# Substitutions in a nanobody against an AlpA family regulator

The target was an AlpA family phage regulatory protein from Alteromonas.

Target sequence: MTHIPHLKILRKSEVAETLGISLSGVREKTVHGLLPPFISLGPKKIGYLSHEIQAVISALSVGQGDEEIRKLISELVGKRKQYSEAITQSLFRPVGAEL

Starting nanobody, numbered sequentially rather than by an antibody scheme: QVQLVESGGGLVQAGGSLRLSCAASGYTDDIIIIGWFRQAPGKEREGVAAMLLIFNKLLYADSVKGRFTISRDKGKNTVYLQMDSLKPEDTATYYCAALTPGNVNLANAHWGQGTQVTVSS

In silico complex, binder last:
Amino acid sequence: MTHIPHLKILRKSEVAETLGISLSGVREKTVHGLLPPFISLGPKKIGYLSHEIQAVISALSVGQGDEEIRKLISELVGKRKQYSEAITQSLFRPVGAEL
Amino acid sequence: QVQLVESGGGLVQAGGSLRLSCAASGYTDDIIIIGWFRQAPGKEREGVAAMLLIFNKLLYADSVKGRFTISRDKGKNTVYLQMDSLKPEDTATYYCAALTPGNVNLANAHWGQGTQVTVSS
Repeated sequence: MTHIPHLKILRKSEVAETLGISLSGVREKTVHGLLPPFISLGPKKIGYLSHEIQAVISALSVGQGDEEIRKLISELVGKRKQYSEAITQSLFRPVGAEL
Repeated sequence: QVQLVESGGGLVQAGGSLRLSCAASGYTDDIIIIGWFRQAPGKEREGVAAMLLIFNKLLYADSVKGRFTISRDKGKNTVYLQMDSLKPEDTATYYCAALTPGNVNLANAHWGQGTQVTVSS
């Protein structure tokens, strides 16, 4: 049974505020694989998945270093496919078939 | 709030084509999923095609794969459904729906008022 996390989008400024770093710091960490890849929501519209940012914060809070964070991010990105498949089932499931 | 307006429905012969449009307005920056659903008389609403913006993925119901194409205007908040090789069983009211952040649940979706597509034999 695949559970879809509560999907919330954080803007770059919200990520910067949460981490206590500059906007350029968010960009730099993203490019270097120390924050999850942003997603494009449209022209000049990017965001971050809140549950992925929280996972990174949790790793930092227990003193994990850059390599551990890069591994975590690889795992988080890998889970995006599972969420996509679960969303397909949720959206395209015939209503009433459960009965 | 997000407002959705569908257009492009009509009467068409089997084998024909129609292109539906869904214009989104209001607080559209938060849309994470947008797509098309349909409901025929006496039937339950079903998913047709969706765009998972947060995962850059397109989804199609098996019954429409190869015939329908969902797309988005890059410069506008408009989503299209190109419907080719239409069949009488495609006759339905077609709805545009958008999900904003939260649980992925159609009960929380923003819905348009719908546009009628009628495919005659």

Nothing was tested at the bench, so all structures and binding effects are computed predictions.

## Mutant 1: L52Q+I54L+F55E

In the binder's CDR2, L52 lay against target S84 and I87, I54 against target L7 and I39, and F55 along target helix residues R80, Y83, S84 and I87. Put simply, L52Q+I54L+F55E was predicted to make the binder stick less tightly.

The mutant could not be placed reliably on the target. Putting polar groups in place of greasy ones may have cost hydrophobic contact, but the three effects could not be separated. The starting design was kept.

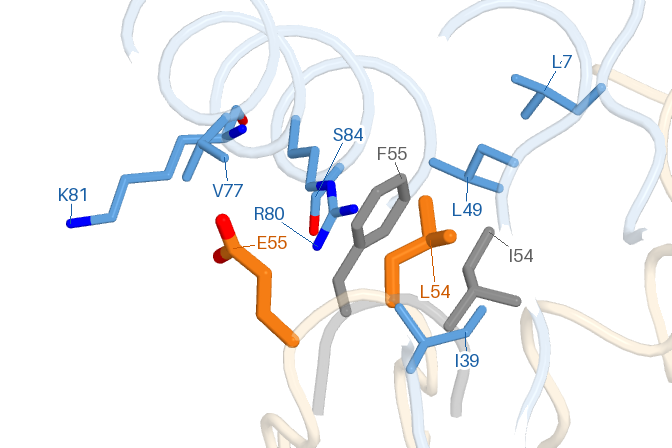
F55E and I54L near target L7, I39, R80 and S84, with old side chains in gray, new ones in orange and target residues in blue. Here and below, any dashes link polar atoms that lie close in one sampled model; the text follows the consensus of the predictions, so the two can differ.

## Mutant 2: N103D+V104L

In CDR3, binder N103 only grazed target H6, while V104 nestled among target I4, L7 and I87. Compared with the starting design, N103D+V104L produced looser predicted binding.

No dependable binding arrangement emerged. The longer leucine may have crowded the site, or the new charge may have been unwelcome. Both were discarded.

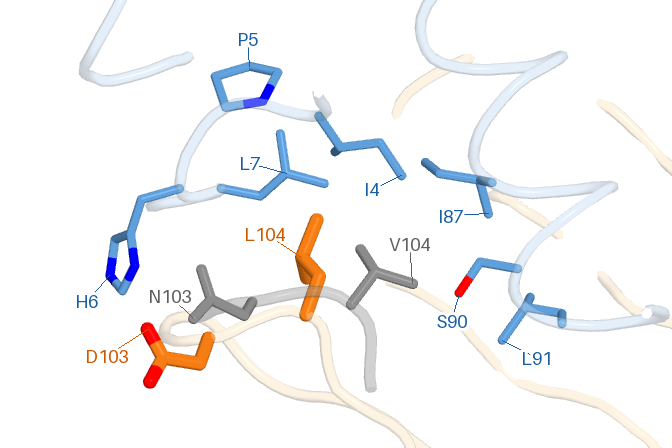
V104L and N103D near target I4, H6, L7 and I87, with the mutant laid onto the earlier design's pose.

## Mutant 3: T100L+P101S

Binder T100, in CDR3, had no lasting target contact, and its neighbor P101 rested against target K8. For T100L+P101S, the model expected binding to rise.

L100 also stayed clear, but S101 hydrogen-bonded to the backbone of target L7 and I9, and binder I54 gained contact with target L49. Serine offers hydrogen-bond donors that proline lacks, which may have helped, although its share was not isolated. This became the best design so far.

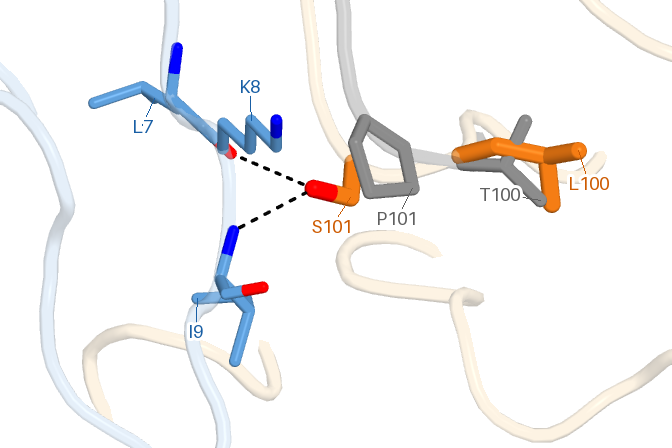
P101S and T100L beside target L7, K8 and I9.

## Mutant 4: T28D

Binder T28, in CDR1, made no consistent contact with the target. The T28D mutant showed better predicted binding.

D28 made none either, and binder S101 lost its hydrogen bonds to target L7 and I9, so the contacts did not explain the gain. Long-range attraction to basic target residues such as K45 was one possibility. T28D was carried forward.

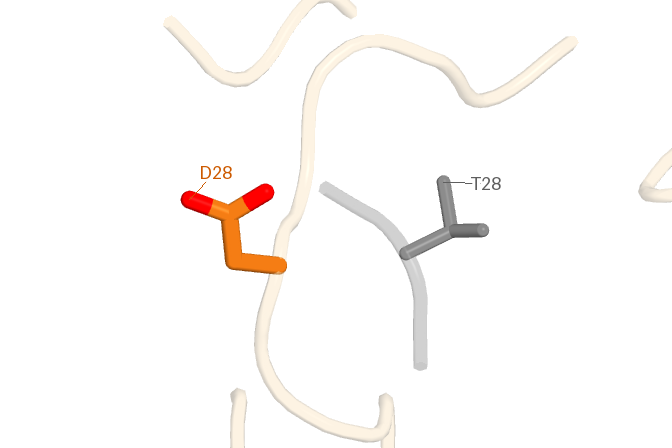
T28D, with the old binder laid onto the new pose and no target residue close enough to draw.

## Mutant 5: D28T+L99F+S101P

This mutant restored two original residues and altered CDR3 position 99. Binder D28 and L99 had no stable target contacts, and S101 skimmed target L7, K8 and I9. Put simply, D28T+L99F+S101P was expected to loosen the binder's grip.

T28 remained out of contact, P101 met target I9, and both F99 and binder V104 reached target L91. Binder framework residue R72 lost its hydrogen bond to the backbone of target L41. Giving up the previously helpful D28 probably contributed, and mutant 4 was retained.

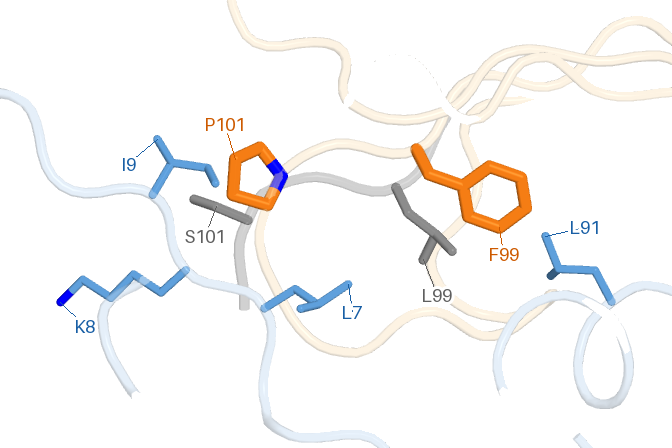
S101P and L99F with target L7, K8, I9 and L91.

## Mutant 6: I33W+L53T+V104G

Each binder loop received a substitution. I33 in CDR1 touched target I87, L53 in CDR2 brushed target S40 and L41, and V104 in CDR3 contacted target L7 and I87. Against the best design so far, I33W+L53T+V104G produced tighter predicted binding.

W33 settled against target L91, T53 remained peripheral, and the backbone of G104 hydrogen-bonded to target S90. Binder F37 also reached target L91, while I32 and S101 engaged target K8. Binder I54 lost target L7 and L49, and F55 lost target I87.

Tryptophan's broad face may have suited the leucine, while glycine perhaps let the loop approach the helix. None could be credited alone, and all three were carried forward.

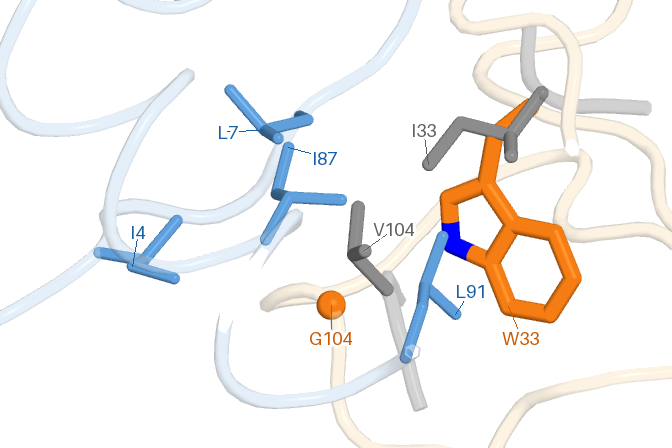
V104G and I33W with target I4, L7, I87 and L91.

## Mutant 7: D29Y+F55Y

Binder D29, in CDR1, lightly touched target K8, and F55 lay along target R80, Y83 and S84. For D29Y+F55Y, the model expected binding to fall.

Y55 kept the same partners, and Y29 formed a hydrogen bond involving backbone with target K45. Binder D28 gained a salt bridge to target K45, and T53 met target L41. However, binder I32 and S101 lost target K8, and I54 lost target I9. Loosening around these neighboring target residues may have outweighed the gains. Mutant 6 was kept.

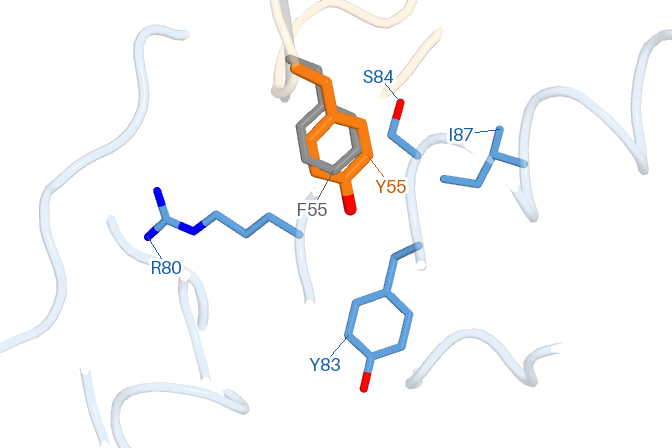
F55Y beside target R80, Y83, S84 and I87.

## Mutant 8: W33Y+L52Y+L100I

Binder W33 covered target L91, L52 touched target I87, and L100 just reached target L7 and K8. The W33Y+L52Y+L100I mutant showed far poorer predicted binding.

Y33 contacted target I87 and L91, Y52 contacted target S84 and I87, and I100 stayed marginal. Binder F55 lost target Y83, and K57 lost its hydrogen bond to target S84. Two tyrosines converging on one isoleucine may have displaced CDR2, though any of the substitutions could have been responsible. None was adopted.

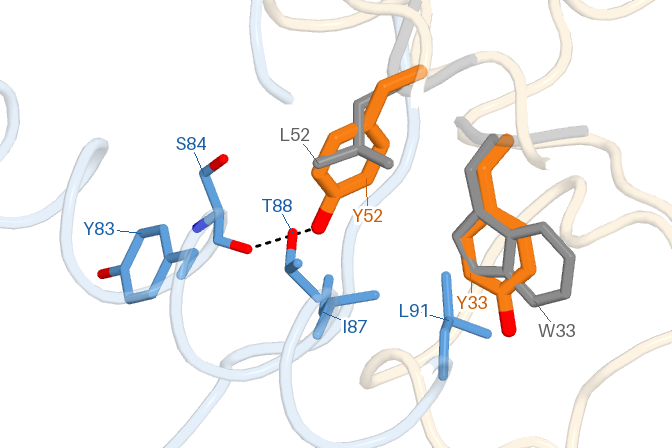
L52Y and W33Y near target S84, I87 and L91.

## Mutant 9: D29N+F55E

Binder D29 sat at the fringe of target K8, while the F55 ring leaned on target R80, Y83 and S84. Put simply, D29N+F55E was predicted to leave the binder sticking about as tightly as before.

N29 stayed at the fringe, E55 contacted target K81 and S84, and binder I54 exchanged target I9 for L7. The basic surroundings may have compensated glutamate for the missing ring. This tolerance also shifted suspicion in mutant 1 toward L52Q or I54L. Mutant 6 remained the best design so far.

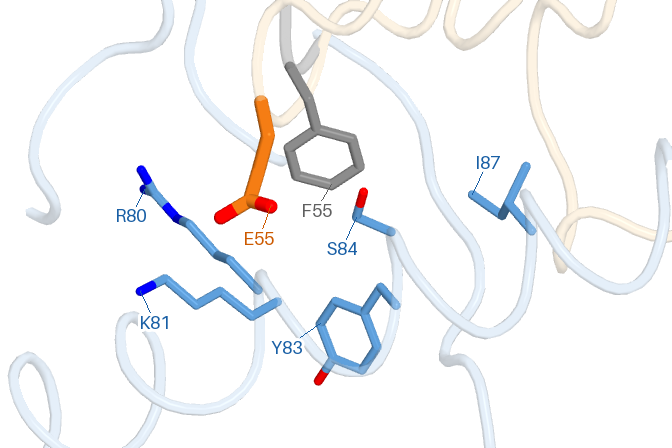
F55E near target R80, K81, Y83 and S84.

## Mutant 10: D29E+N103W+G104Y

Binder D29 grazed target K8, N103 lay against target I4, and the G104 backbone hydrogen-bonded to target S90. Compared with the best design so far, D29E+N103W+G104Y produced looser predicted binding.

E29 brushed target K8 and R11, and W103 moved to target P5 and H6. Y104 touched target I4, A86, I87 and S90, but the hydrogen bond was gone. Together with mutants 2 and 6, this suggested that position 104 preferred little bulk, although it was never varied alone. The substitutions were dropped.

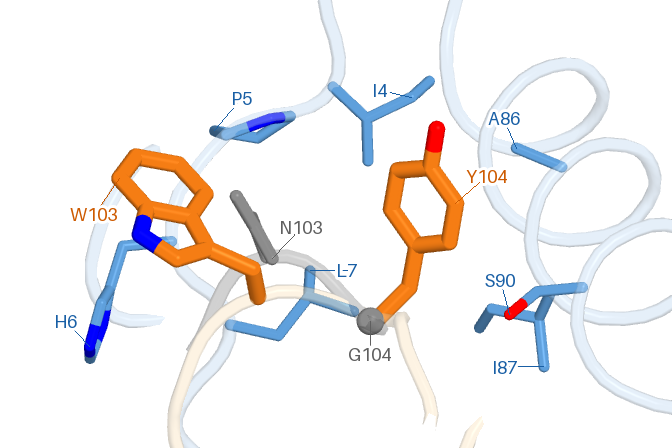
G104Y and N103W among target I4, P5, H6, I87 and S90.

## Mutant 11: D30W

Binder D30, in CDR1, rested against target I9 and L41 and formed salt bridges with target R11 and K45. For D30W, the model expected binding to fall.

W30 touched target I9, R11 and L41, but an uncharged ring cannot form salt bridges. Binder L106 gained target L91, while I32 lost target K8. The missing charge pairing was the likeliest cause, and D30 was retained.

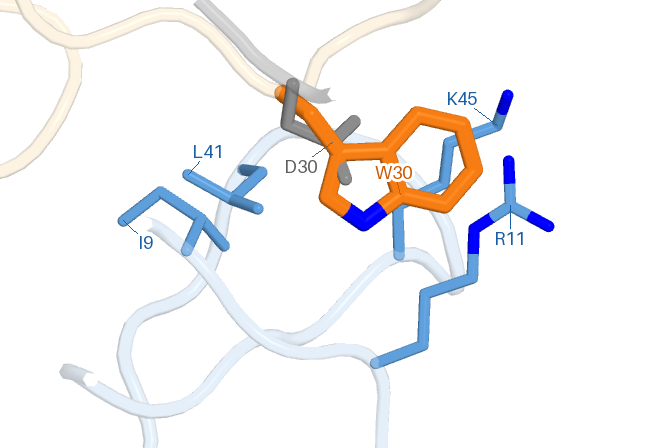
D30W beside target I9, R11, L41 and K45.

## Mutant 12: I54P+S101Y

Binder I54 fitted against target I9 and I39, and S101 against target K8. The I54P+S101Y mutant showed poorer predicted binding.

P54 only skimmed target I9, I39 and L49, whereas Y101 contacted target H6 and K8. Binder A50 lost target F92. Proline's short reach and constrained backbone may have pulled CDR2 away from the hydrophobic patch, though the tyrosine could also have contributed. Neither was kept.

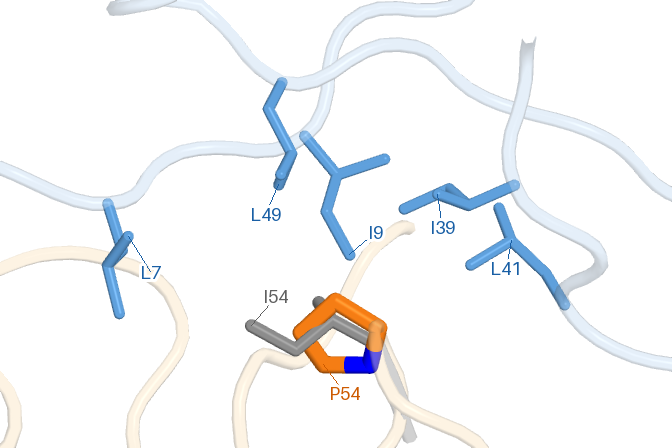
I54P near target I9, I39 and L49.

## Mutant 13: W33Y+I54Y+L100I

Binder W33 contacted target L91, I54 contacted target I9 and I39, and L100 lay at the edge of target L7 and K8. Put simply, W33Y+I54Y+L100I was predicted to make the binder stick much less tightly.

Y33 touched target I87 and L91, Y54 touched target I39 and L49, and I100 remained marginal. These contacts hardly explained so large a drop. Mutant 8 shared W33Y and L100I and fared similarly, implicating one or both. Mutant 6 was kept.

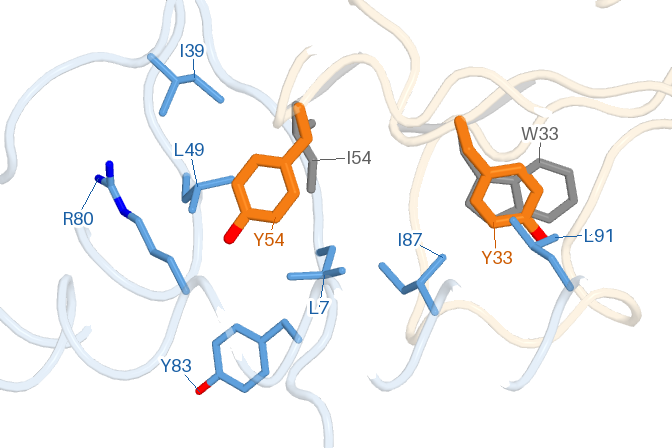
I54Y and W33Y with target I39, L49, I87 and L91.

## Mutant 14: D30E

Binder D30 paired its charge with target R11 and K45 while touching target I9 and L41. Relative to the best design so far, D30E produced roughly equivalent predicted binding.

E30 preserved all these interactions. Set beside D30W, this suggested that negative charge mattered more than exact side-chain length. With no gain, D30 stayed.

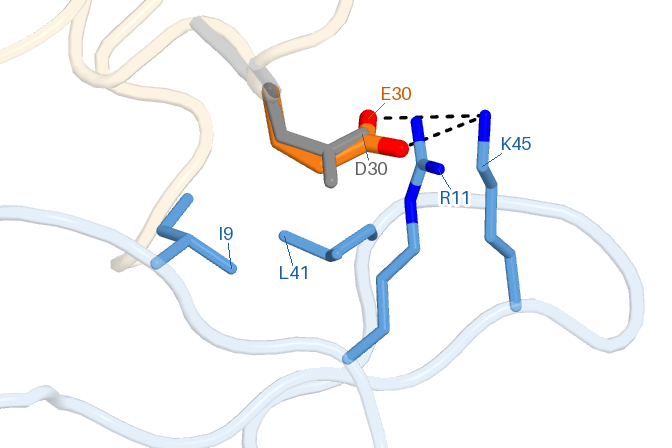
D30E beside target I9, R11, L41 and K45.

## Mutant 15: L100R+G102V

Binder L100 made glancing contact with target L7 and K8, while G102 shared a backbone-to-backbone hydrogen bond with target L7. For L100R+G102V, the model expected binding to fall sharply.

The model found no trustworthy placement. Valine may have obstructed the close backbone approach that glycine allowed, or arginine may have been repelled by target K8. Both were rejected.

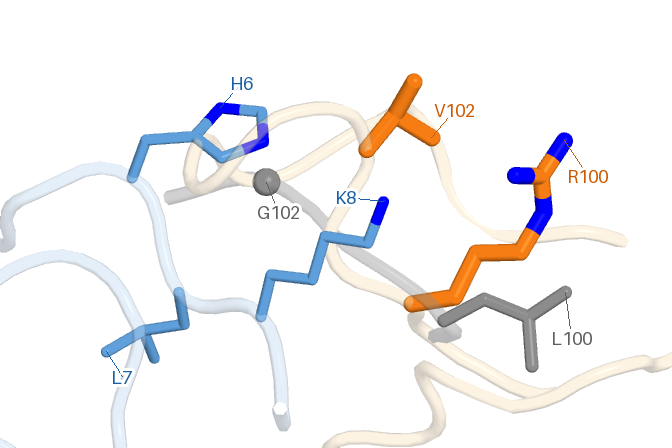
G102V and L100R near target H6, L7 and K8, with the mutant laid onto the earlier design's pose.

## Mutant 16: L52D

Binder L52 sat against I87 on the target helix. The L52D mutant showed far poorer predicted binding.

Its position on the target became uncertain. Burying a carboxylate against isoleucine probably cost hydration without supplying a charged partner. The losses in mutants containing L52Q and L52Y also fitted a preference for an aliphatic side chain here. L52 was retained.

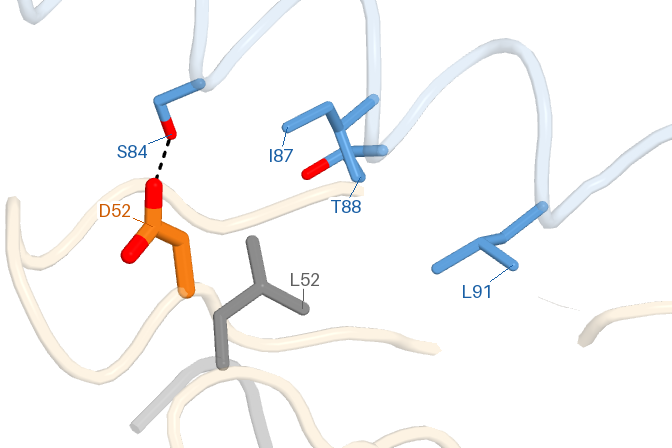
L52D near target S84, I87, T88 and L91.

## The best design and what the target favored

Mutant 6, carrying T28D+I33W+L53T+T100L+P101S+V104G, was the overall best. Its predicted binding was far better than the starting design's, although the modelled interface was only moderately confident.

Final sequence: QVQLVESGGGLVQAGGSLRLSCAASGYDDDIIWIGWFRQAPGKEREGVAAMLTIFNKLLYADSVKGRFTISRDKGKNTVYLQMDSLKPEDTATYYCAALLSGNGNLANAHWGQGTQVTVSS

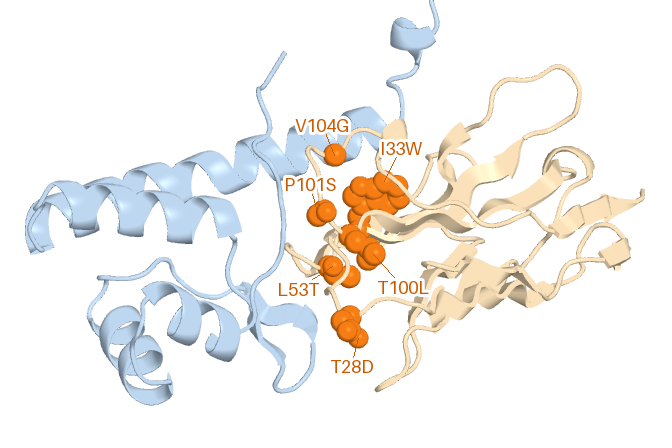
The whole final complex, with the target in pale blue, the binder in pale orange and side chains that differ from the start as orange spheres.

The predictions favored hydrophobic cover for target I87, L91 and F92, supplied by binder L52, W33, F37, A50, L59 and A61. Around target L7, I9 and I39, they favored the aliphatic binder residues I32 and I54. Facing target R11 and K45, they favored either aspartate or glutamate at binder position 30. Aspartate at 28 also helped, without steady contact.

In CDR3, the preferred design had serine at 101 beside target K8, and glycines at 102 and 104 whose backbones hydrogen-bonded to target L7 and S90. Binder position 55 appeared more permissive, accepting glutamate alongside D29N.

The clearest things to avoid were aspartate at binder position 52 and trading the charge at 30 for an aromatic ring. Evidence from combined substitutions also argued against bulk at 102 or 104, proline at 54, arginine at 100 and the pairing W33Y+L100I.